The target is the integron cassette protein Hfx-Cass5 domain-containing protein from Alteromonadales.

Target sequence: MELIERVEVLENGQLILVLASGGNSSYQYIYREAAEVKWDSNLKAFTSPPPREWSHSDWFHHILKVAKNCNINLATNNQTTWVNIPTDVKNGMLVDKNT

Starting nanobody, numbered sequentially along the chain like the target: DVQLVESGGGLVQAGGSLRLSCAASGFTLIDYLMYWGRQAPGKGREWVSGIGSGTNGAAYASSVKGRFTISRDNAKNTLYLQMNNLKPEDTALYYCVKLGVLYEEDTGTAEIYEYWGQGTQVTVSS

Predicted complex (target, then binder):
């Protein structure tokens, strides 16, 4: 299980999921599983493109799913920090809609 | 009571077309990022296409881009995959996917899990 240290929306609109472990060099090959999800070794994070059509909640779920397809089980915990993430967006990432 | 029922598969010659349907119940399709996946005989599951919540924004695996189109009909709560120019390597069991989140408030732990149906078989003959 890979713990997410930080969930952040950058100024350019990219969503990044920074890993507490610092990741693994093999994570650079994640792009083969789905277009537009990348591993950034400098940020130690899985990244979205700048959003155009999908919401940040969609990108959060998509990154988790793409990583899971690569046998990388991403999870948050109480140590996860949330940067530039409004509360309603965070709730959309963590809780099913219309509950 | 999340339920996904795929249909529209069949036997088709290479170069042919099929449209797959996924009837959803127990949730509102437009509220979720939805996927099509497939599994060829003796192989692992492969992501094929996704459509974003609240929009018609679509993404595709490179092997199907330009040939397949994902869409949905919100009034029918149904997801579609239009498959054109089919190739023998497209032969697989096709299934739609809804993602859910297992969230434990006390620990702050959130992990993704999947709902998926029984699938519909697509067989492309050469």
């Amino acid at each position: 299980m890979e713990l997410i240290e930080r969930v952040e929306v950058l100024e350019n609109g990219q969503l990044i999921l920074v890993l507490a472990s610092g990741g693994n060099s093999s994570y650079q090959y994640i792009y083969r599983e789905a277009a537009e999800v990348k591993w950034d070794s400098n940020l130690k994070a899985f990244t979205s493109p700048p959003p155009r059509e999908w919401s940040h909640s969609d990108w959060f779920h998509h990154i988790l799913k793409v990583a899971k397809n690569c046998n990388i089980n991403l999870a948050t915990n109480n140590q996860t920090t949330w940067v530039n993430i409004p509360t309603d967006v965070k709730n959309g990432m963590l809780v099913d809609k219309n509950t | 009571d999340v339920q996904l029922v795929e249909s529209g598969g069949g036997l088709v010659q290479a170069g042919g077309s099929l449209r797959l349907s996924c009837a959803a119940s127990g949730f509102t399709l437009i509220d979720y990022l939805m996927y099509w996946g497939r599994q060829a005989p003796g192989k692992g599951r492969e992501w094929v296409s996704g459509i974003g919540s609240g929009t018609n924004g679509a993404a595709y695996a490179s092997s199907v881009k330009g040939r397949f189109t994902i869409s949905r009909d919100n009034a029918k709560n149904t997801l579609y995959l239009q498959m054109n120019n089919l190739k023998p390597e497209d032969t697989a069991l096709y299934y739609c996917v809804k993602l859910g989140v297992l969230y434990e408030e006390d620990t702050g732990t959130a992990e993704i899990y999947e709902y998926w149906g029984q699938g519909t078989q697509v067989t492309v003959s050469s």

The structures and effects described here come from computational prediction, not measurement, and real binding may differ.

## Leu99 in CDR3

The binder's Leu99 rests against the target's His61 and Lys65. What happens when L99I moves the branch in its side chain?

The swap is predicted to be tolerated, and the starting design remains the current lead. Ile99 keeps only the Lys65 contact, which suggests that touching His61 from here is dispensable.

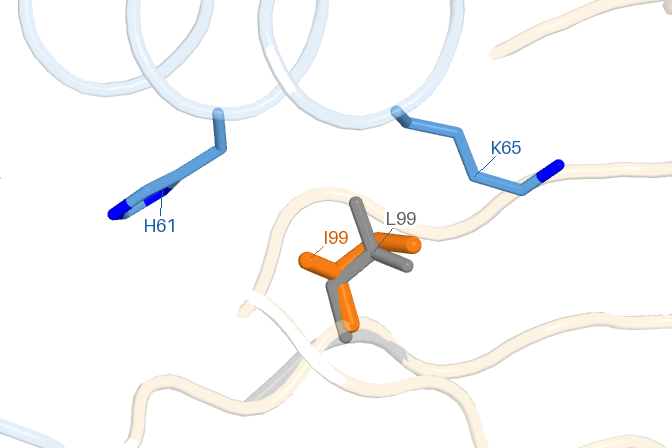
L99I beside the target's His61 and Lys65, with the old side chain gray, the new one orange and target residues blue. Each close-up shows one of several predicted models, with close polar atoms joined by dashes; the text counts only contacts that most of the models share.

## Tyr32 in CDR1

The binder's Tyr32 hydrogen-bonds to the backbone of the target's Lys97. What does Y32A do by removing the ring?

Predicted affinity holds steady, so the lead stays. Ala32 has no lasting contact with the target, so the tyrosine's bond probably contributes little.

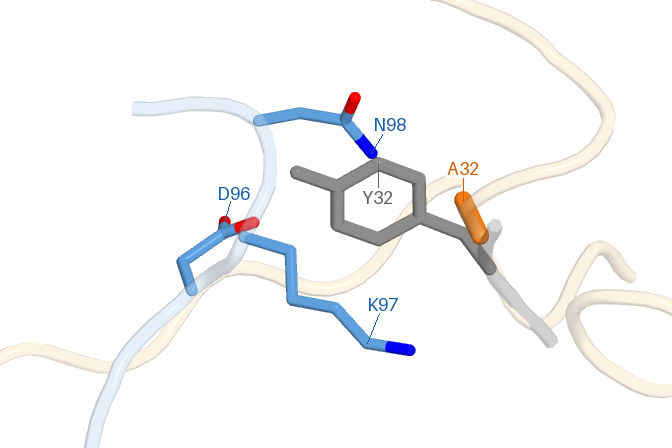
Y32A near the target's Asp96, Lys97 and Asn98.

## Tyr35 and Gly108

In CDR1, Tyr35 lies against the target's His62 and Lys65 and hydrogen-bonds to His62. In CDR3, Gly108 bonds through its backbone to the target's Thr76, Asn77 and Asn78. How does Y35F+G108S fare?

The modelled interaction gets weaker, and the pair is dropped. Phe35 keeps the packing but lacks the hydroxyl for the His62 bond. Ser108 touches Asn78 without glycine's bonds, and binder residues 106 and 107 each lose a bond to Asn78. Either swap could be responsible.

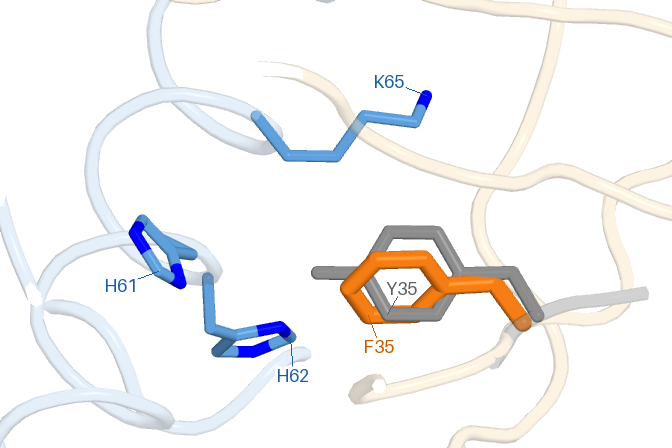
Y35F with the target's His61, His62 and Lys65.

## Gly100 in CDR3

The binder's Gly100 only grazes the target's Asp96. Does G100R, which puts a positive charge near that acid, make a difference?

The predicted effect is neutral, and glycine stays. Arg100 also just brushes Asp96 and forms no salt bridge, so a nearby opposite charge seems not to be enough.

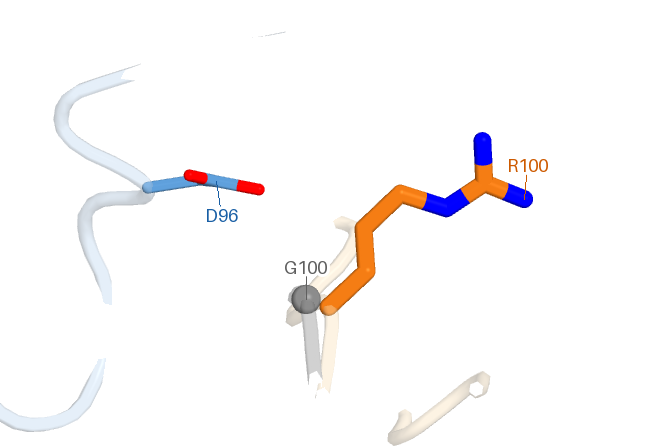
G100R near the target's Asp96.

## Gly57 and Gly108

The backbone of Gly57, in CDR2, bonds to the target's Trp54, while Gly108 holds the target's Thr76 to Asn78. What follows when G57T+G108Y gives both a side chain?

This variant is predicted to weaken binding and is set aside. Thr57 keeps its bond and adds packing against Glu53 and Trp54. Tyr108 leans on Asn78 but loses the backbone bonds, and residues 106 and 107 again each lose one. The repetition suggests that this loop needs glycine's small size or flexibility.

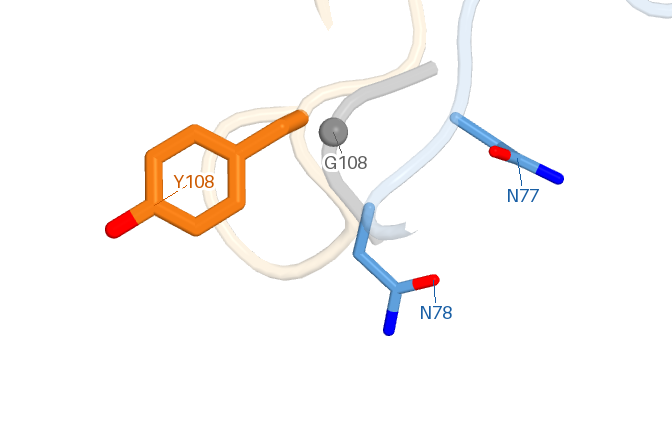
G108Y beside the target's Asn77 and Asn78.

## Asp106 in CDR3

The binder's Asp106 uses its backbone to bond to the target's Asn78. What comes of removing its charge with D106A?

Predicted affinity is essentially unchanged, as is the lead. Ala106 makes the same bond, so the acidic side chain appears unnecessary.

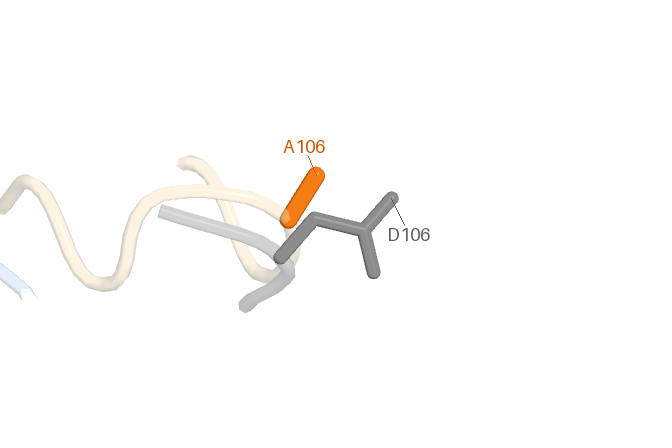
D106A, with no target residue close enough to be drawn.

## Tyr35 and Glu111

Tyr35 contacts the target's His62 and Lys65, and Glu111, in CDR3, sits against the target's Ala75. Where does Y35Q+E111M take the design?

Predicted affinity rises, and this variant becomes the current lead. Gln35 retains the His62 hydrogen bond and the Lys65 packing, while Met111 offers Ala75 a nonpolar partner. The binder's Trp47 now meets the target's Trp54, and Gly57 gains a backbone bond to the target's Glu53, although the binder's Glu114 loses its salt bridge to Lys65. Both new side chains plausibly suit their neighbors, but their contributions cannot be separated.

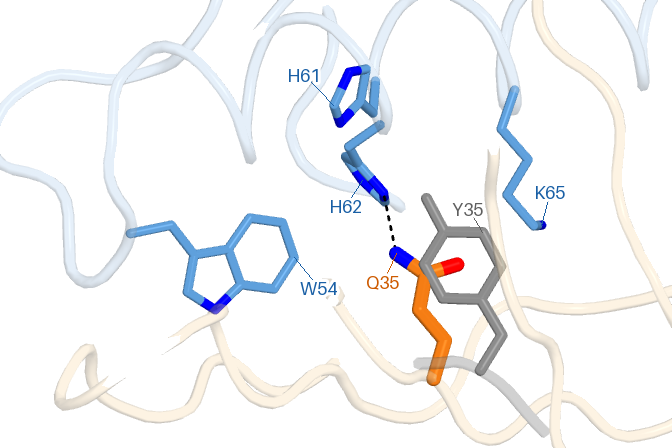
Y35Q among the target's Trp54, His61, His62 and Lys65.

## Ser53 and Leu99

Ser53, in CDR2, bonds to the target's Asp58 through both backbone and side chain, and Leu99 covers the target's His61 and Lys65. What if S53A+L99G trims both?

The predicted effect is negative, so neither swap is kept. Ala53 retains only the backbone bond, and Gly99 leaves both partners, merely skimming Asp96. The binder's Tyr32 also loses bonds. The missing hydroxyl or the missing bulk may outweigh gains elsewhere, including the restored Glu114 salt bridge.

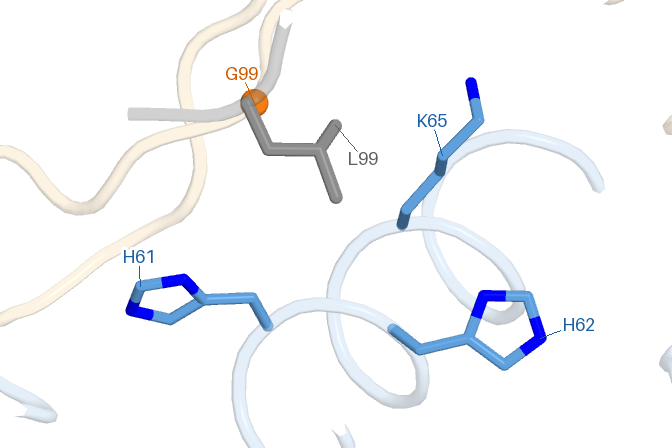
L99G with the target's His61, His62 and Lys65.

## Tyr103 and Gly108

In CDR3, Tyr103 leans on the target's Leu94, and Gly108 still bonds to Thr76, Asn77 and Asn78. What does Y103S+G108S do?

The pair is predicted to be damaging and goes no further. Ser103 hardly reaches Leu94. Ser108 gives up glycine's bonds, and binder residues 106, 107 and 110 each lose one. Every Gly108 replacement has disturbed this network, which implicates it, though it was never swapped alone.

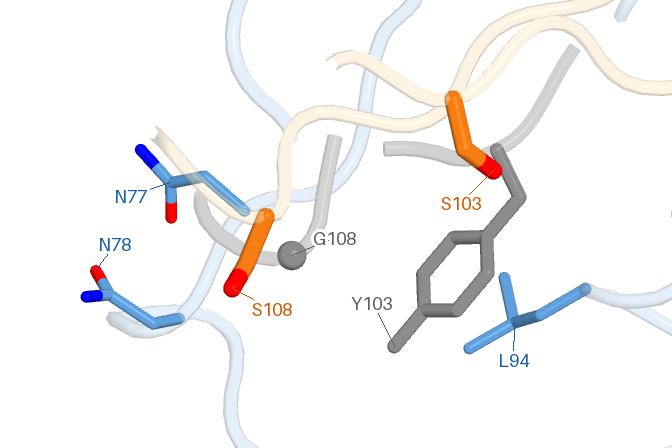
G108S and Y103S near the target's Asn77, Asn78 and Leu94.

## Tyr32 revisited

In the current lead, Tyr32 hydrogen-bonds to the target's Asp96, Lys97 and Asn98 and lies against Asn98. How does Y32M compare?

The modelled interaction is about as strong as before, and tyrosine stays. Met32 makes only glancing contact with Asn98. As with alanine, the lost bonds seem cheap, perhaps because the target's tail is mobile.

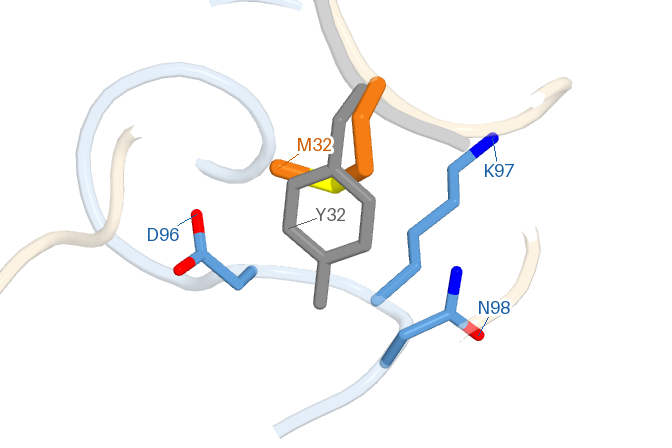
Y32M beside the target's Asp96, Lys97 and Asn98.

## Val101 in CDR3

The binder's Val101 nestles against the target's Leu94. What does the rigid ring of V101P bring?

Proline is predicted to be tolerated but is not adopted. It touches the target's His61, Leu94, Val95 and Asp96, while the binder's Ala110 shifts its packing from Thr76 to Leu94 and Ile112 loses the target's Lys68. Gains and losses may simply cancel.

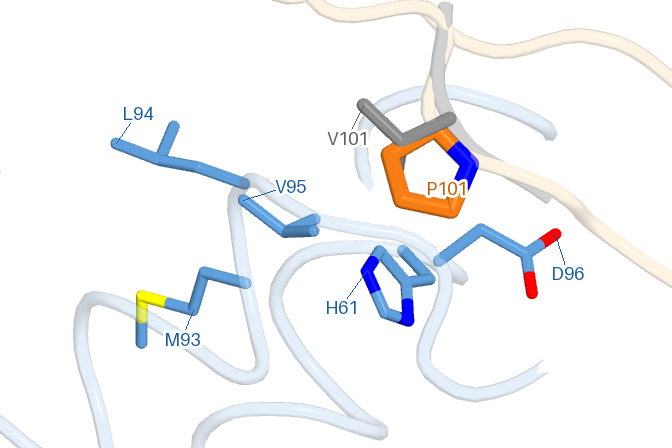
V101P among the target's His61, Met93, Leu94, Val95 and Asp96.

## Phe27 and Leu33

Within CDR1, Phe27 has no stable target contact, whereas Leu33 sits among the target's Trp54, Asp58 and His62. What is the effect of F27V+L33H?

The pair is predicted to strengthen binding and joins the current lead. Val27 stays off the target. His33 lies against Trp54 and Asp58 and hydrogen-bonds to Asp58, giving that acid a polar partner that leucine cannot provide. Gln35 adds a bond to the target's Lys65, and Val101 pairs its backbone with those of Val95 and Lys97, while Tyr32 sheds bonds. Histidine is the likelier cause, but an indirect role for Val27 remains possible.

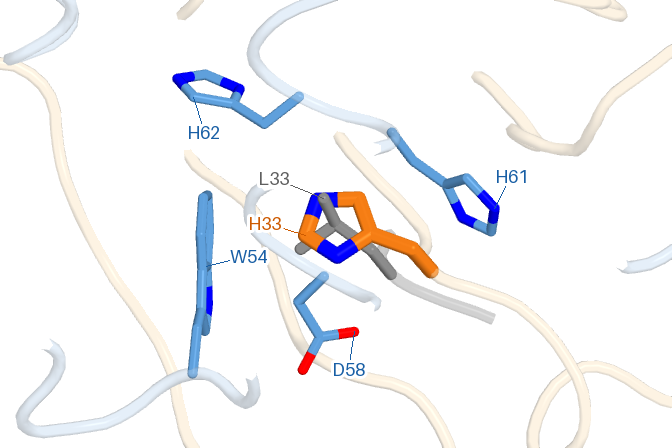
L33H with the target's Trp54, Asp58, His61 and His62.

## Tyr113 in CDR3

The binder's Tyr113 rests on the target's Lys97. What happens when Y113E puts an acid there?

Predicted affinity falls, and tyrosine is retained. Glu113 ends up near the target's Asp96, another negative charge. Repulsion may dislodge this stretch, since Val101 loses its backbone pairing and Asp106 its bond to Asn78.

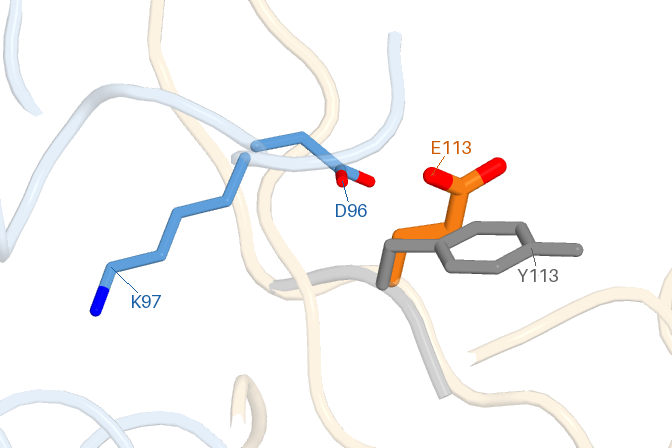
Y113E near the target's Asp96 and Lys97.

## Ala59 and Thr107

Ala59, in CDR2, touches the target's Trp54, and Thr107, in CDR3, makes backbone bonds to the target's Asn78. How does A59D+T107I turn out?

The modelled interaction gets much weaker, and the lead stands. Asp59 keeps Trp54 and forms a salt bridge with the target's Arg52, but Ile107 scarcely meets Asn77 and Asn78. Val101 loses its pairing, and His33 bonds to the backbone of Asp58 instead of its side chain. These losses probably outweigh the salt bridge, though either swap may cause them.

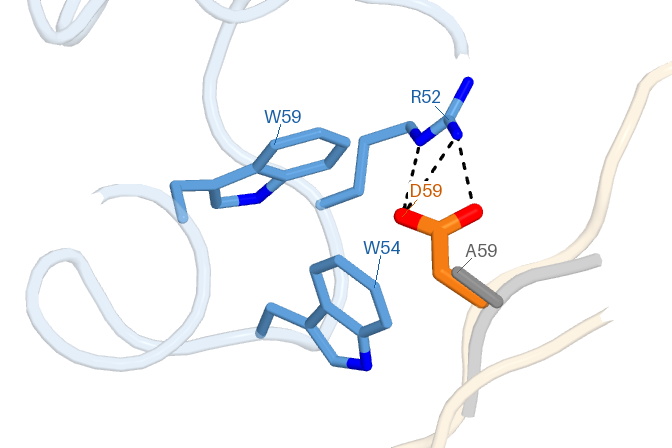
A59D with the target's Arg52, Trp54 and Trp59.

## Tyr32 and Val101

Tyr32 now lies against the target's Val95, and Val101 touches Leu94 while pairing with the backbones of Val95 and Lys97. What does Y32L+V101P do in this setting?

The predicted effect is strongly negative, and both swaps are discarded. Leu32 contacts Lys97. Pro101 touches His61 and Met93 through Asp96, but the pairing disappears, as do the bonds from His33 to the Asp58 side chain and from Gln35 to Lys65. Proline has no backbone NH to donate, which may explain why it was tolerated only before this pairing formed. Leu32 could also contribute.

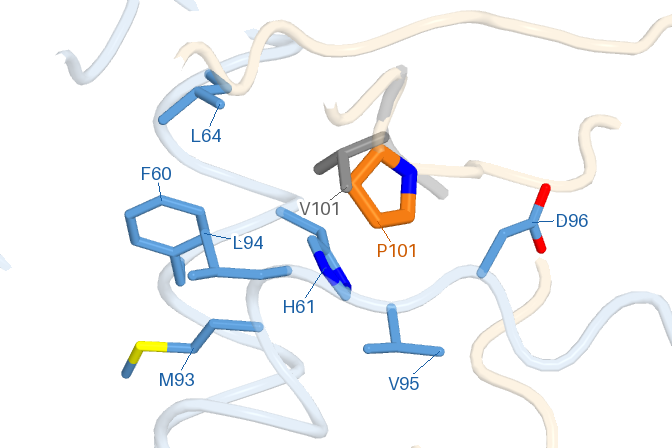
V101P among the target's Phe60, His61, Leu64 and Met93 through Asp96.

## Glu114 in CDR3

The binder's Glu114 now forms a salt bridge with the target's Lys68. Does it matter if E114D shortens the side chain?

The swap is predicted to weaken binding, so glutamate stays. Asp114 bridges to both Lys65 and Lys68 of the target, yet Val101 loses its pairing and the binder's Gly50 loses a bond to Trp54. The shorter acid may reach the lysines only by shifting the binder.

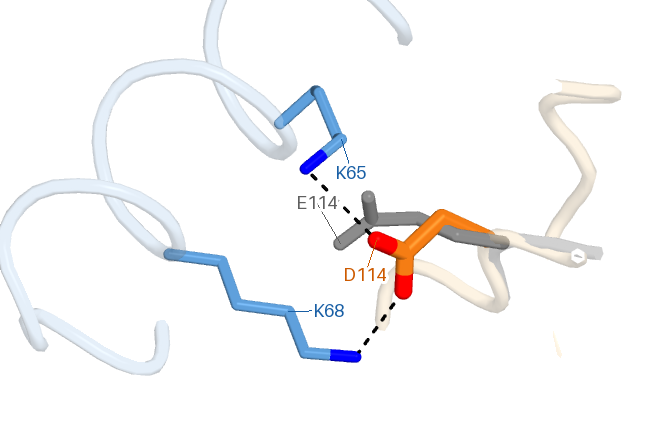
E114D with the target's Lys65 and Lys68.

## Ile51 in CDR2

The binder's Ile51 has only marginal contact with the target's Trp54. What comes of I51L?

It is predicted to be advantageous and gives a new current lead. Leu51 is just as marginal, and the visible gain is a backbone bond from the binder's framework Arg45 to the target's Asn69. The local contacts do not explain the result.

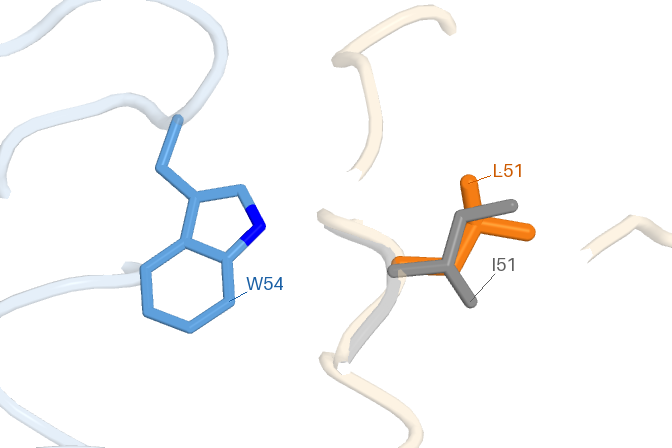
I51L near the target's Trp54.

## Thr107 and Ala110

In CDR3, Thr107 bonds through its backbone to the target's Asn78, and Ala110 both bonds to and rests on Thr76. How does T107R+A110N fare?

Predicted affinity falls sharply, and the lead is unchanged. Asn110 still bonds to Thr76 and touches Leu94, but Arg107 leaves Asn78 and only brushes the target's Met1. The Arg45 bond also goes. Both Thr107 replacements break the hold on Asn78, making that a plausible cause, although neither was tested alone.

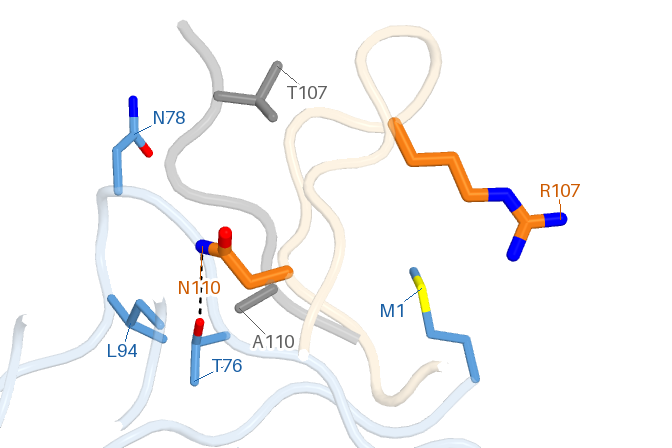
A110N and T107R with the target's Met1, Thr76, Asn78 and Leu94.

## The resulting design

The best design carries F27V+L33H+Y35Q+I51L+E111M. It is predicted to bind much more strongly than the starting nanobody, with a confidently modelled interface.

Final sequence: DVQLVESGGGLVQAGGSLRLSCAASGVTLIDYHMQWGRQAPGKGREWVSGLGSGTNGAAYASSVKGRFTISRDNAKNTLYLQMNNLKPEDTALYYCVKLGVLYEEDTGTAMIYEYWGQGTQVTVSS

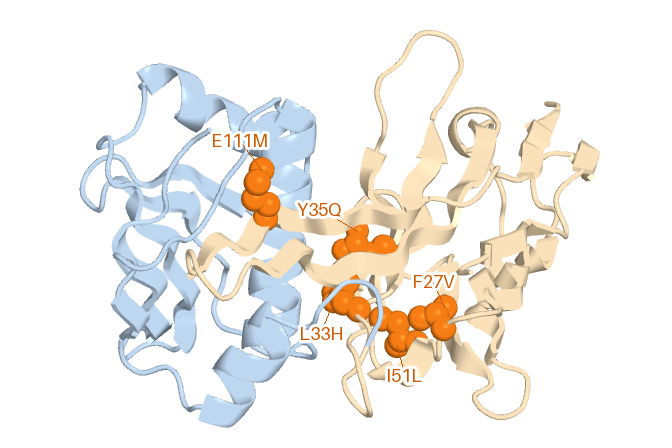
The final complex, with the target pale blue, the binder pale orange and the side chains that differ from the start as orange spheres.

What does this target want from a binder? The predictions favor two sets of CDR3 backbone bonds: residues 106 to 108 and 110 against the target's Thr76 to Asn78, and Val101 against its Val95 and Lys97. That argues for keeping Gly108 and Thr107, and for a residue at 101 that can donate a backbone bond.

Along the target's helix from Asp58 to Lys68, they favor polar partners: His33 and Ser53 for Asp58, Gln35 for His62 and Lys65, and the longer acid, Glu114, for Lys68. Nonpolar or aromatic side chains appear to suit binder positions 99, 103, 111 and 113, with leucine preferred to isoleucine at 51. Several of these preferences rest on paired swaps. Positions 32, 100 and 106 look permissive.

The predictions disfavor an acid at 113 near the target's Asp96, side chains at 108, and extra contacts or salt bridges that come at the expense of the backbone bonds.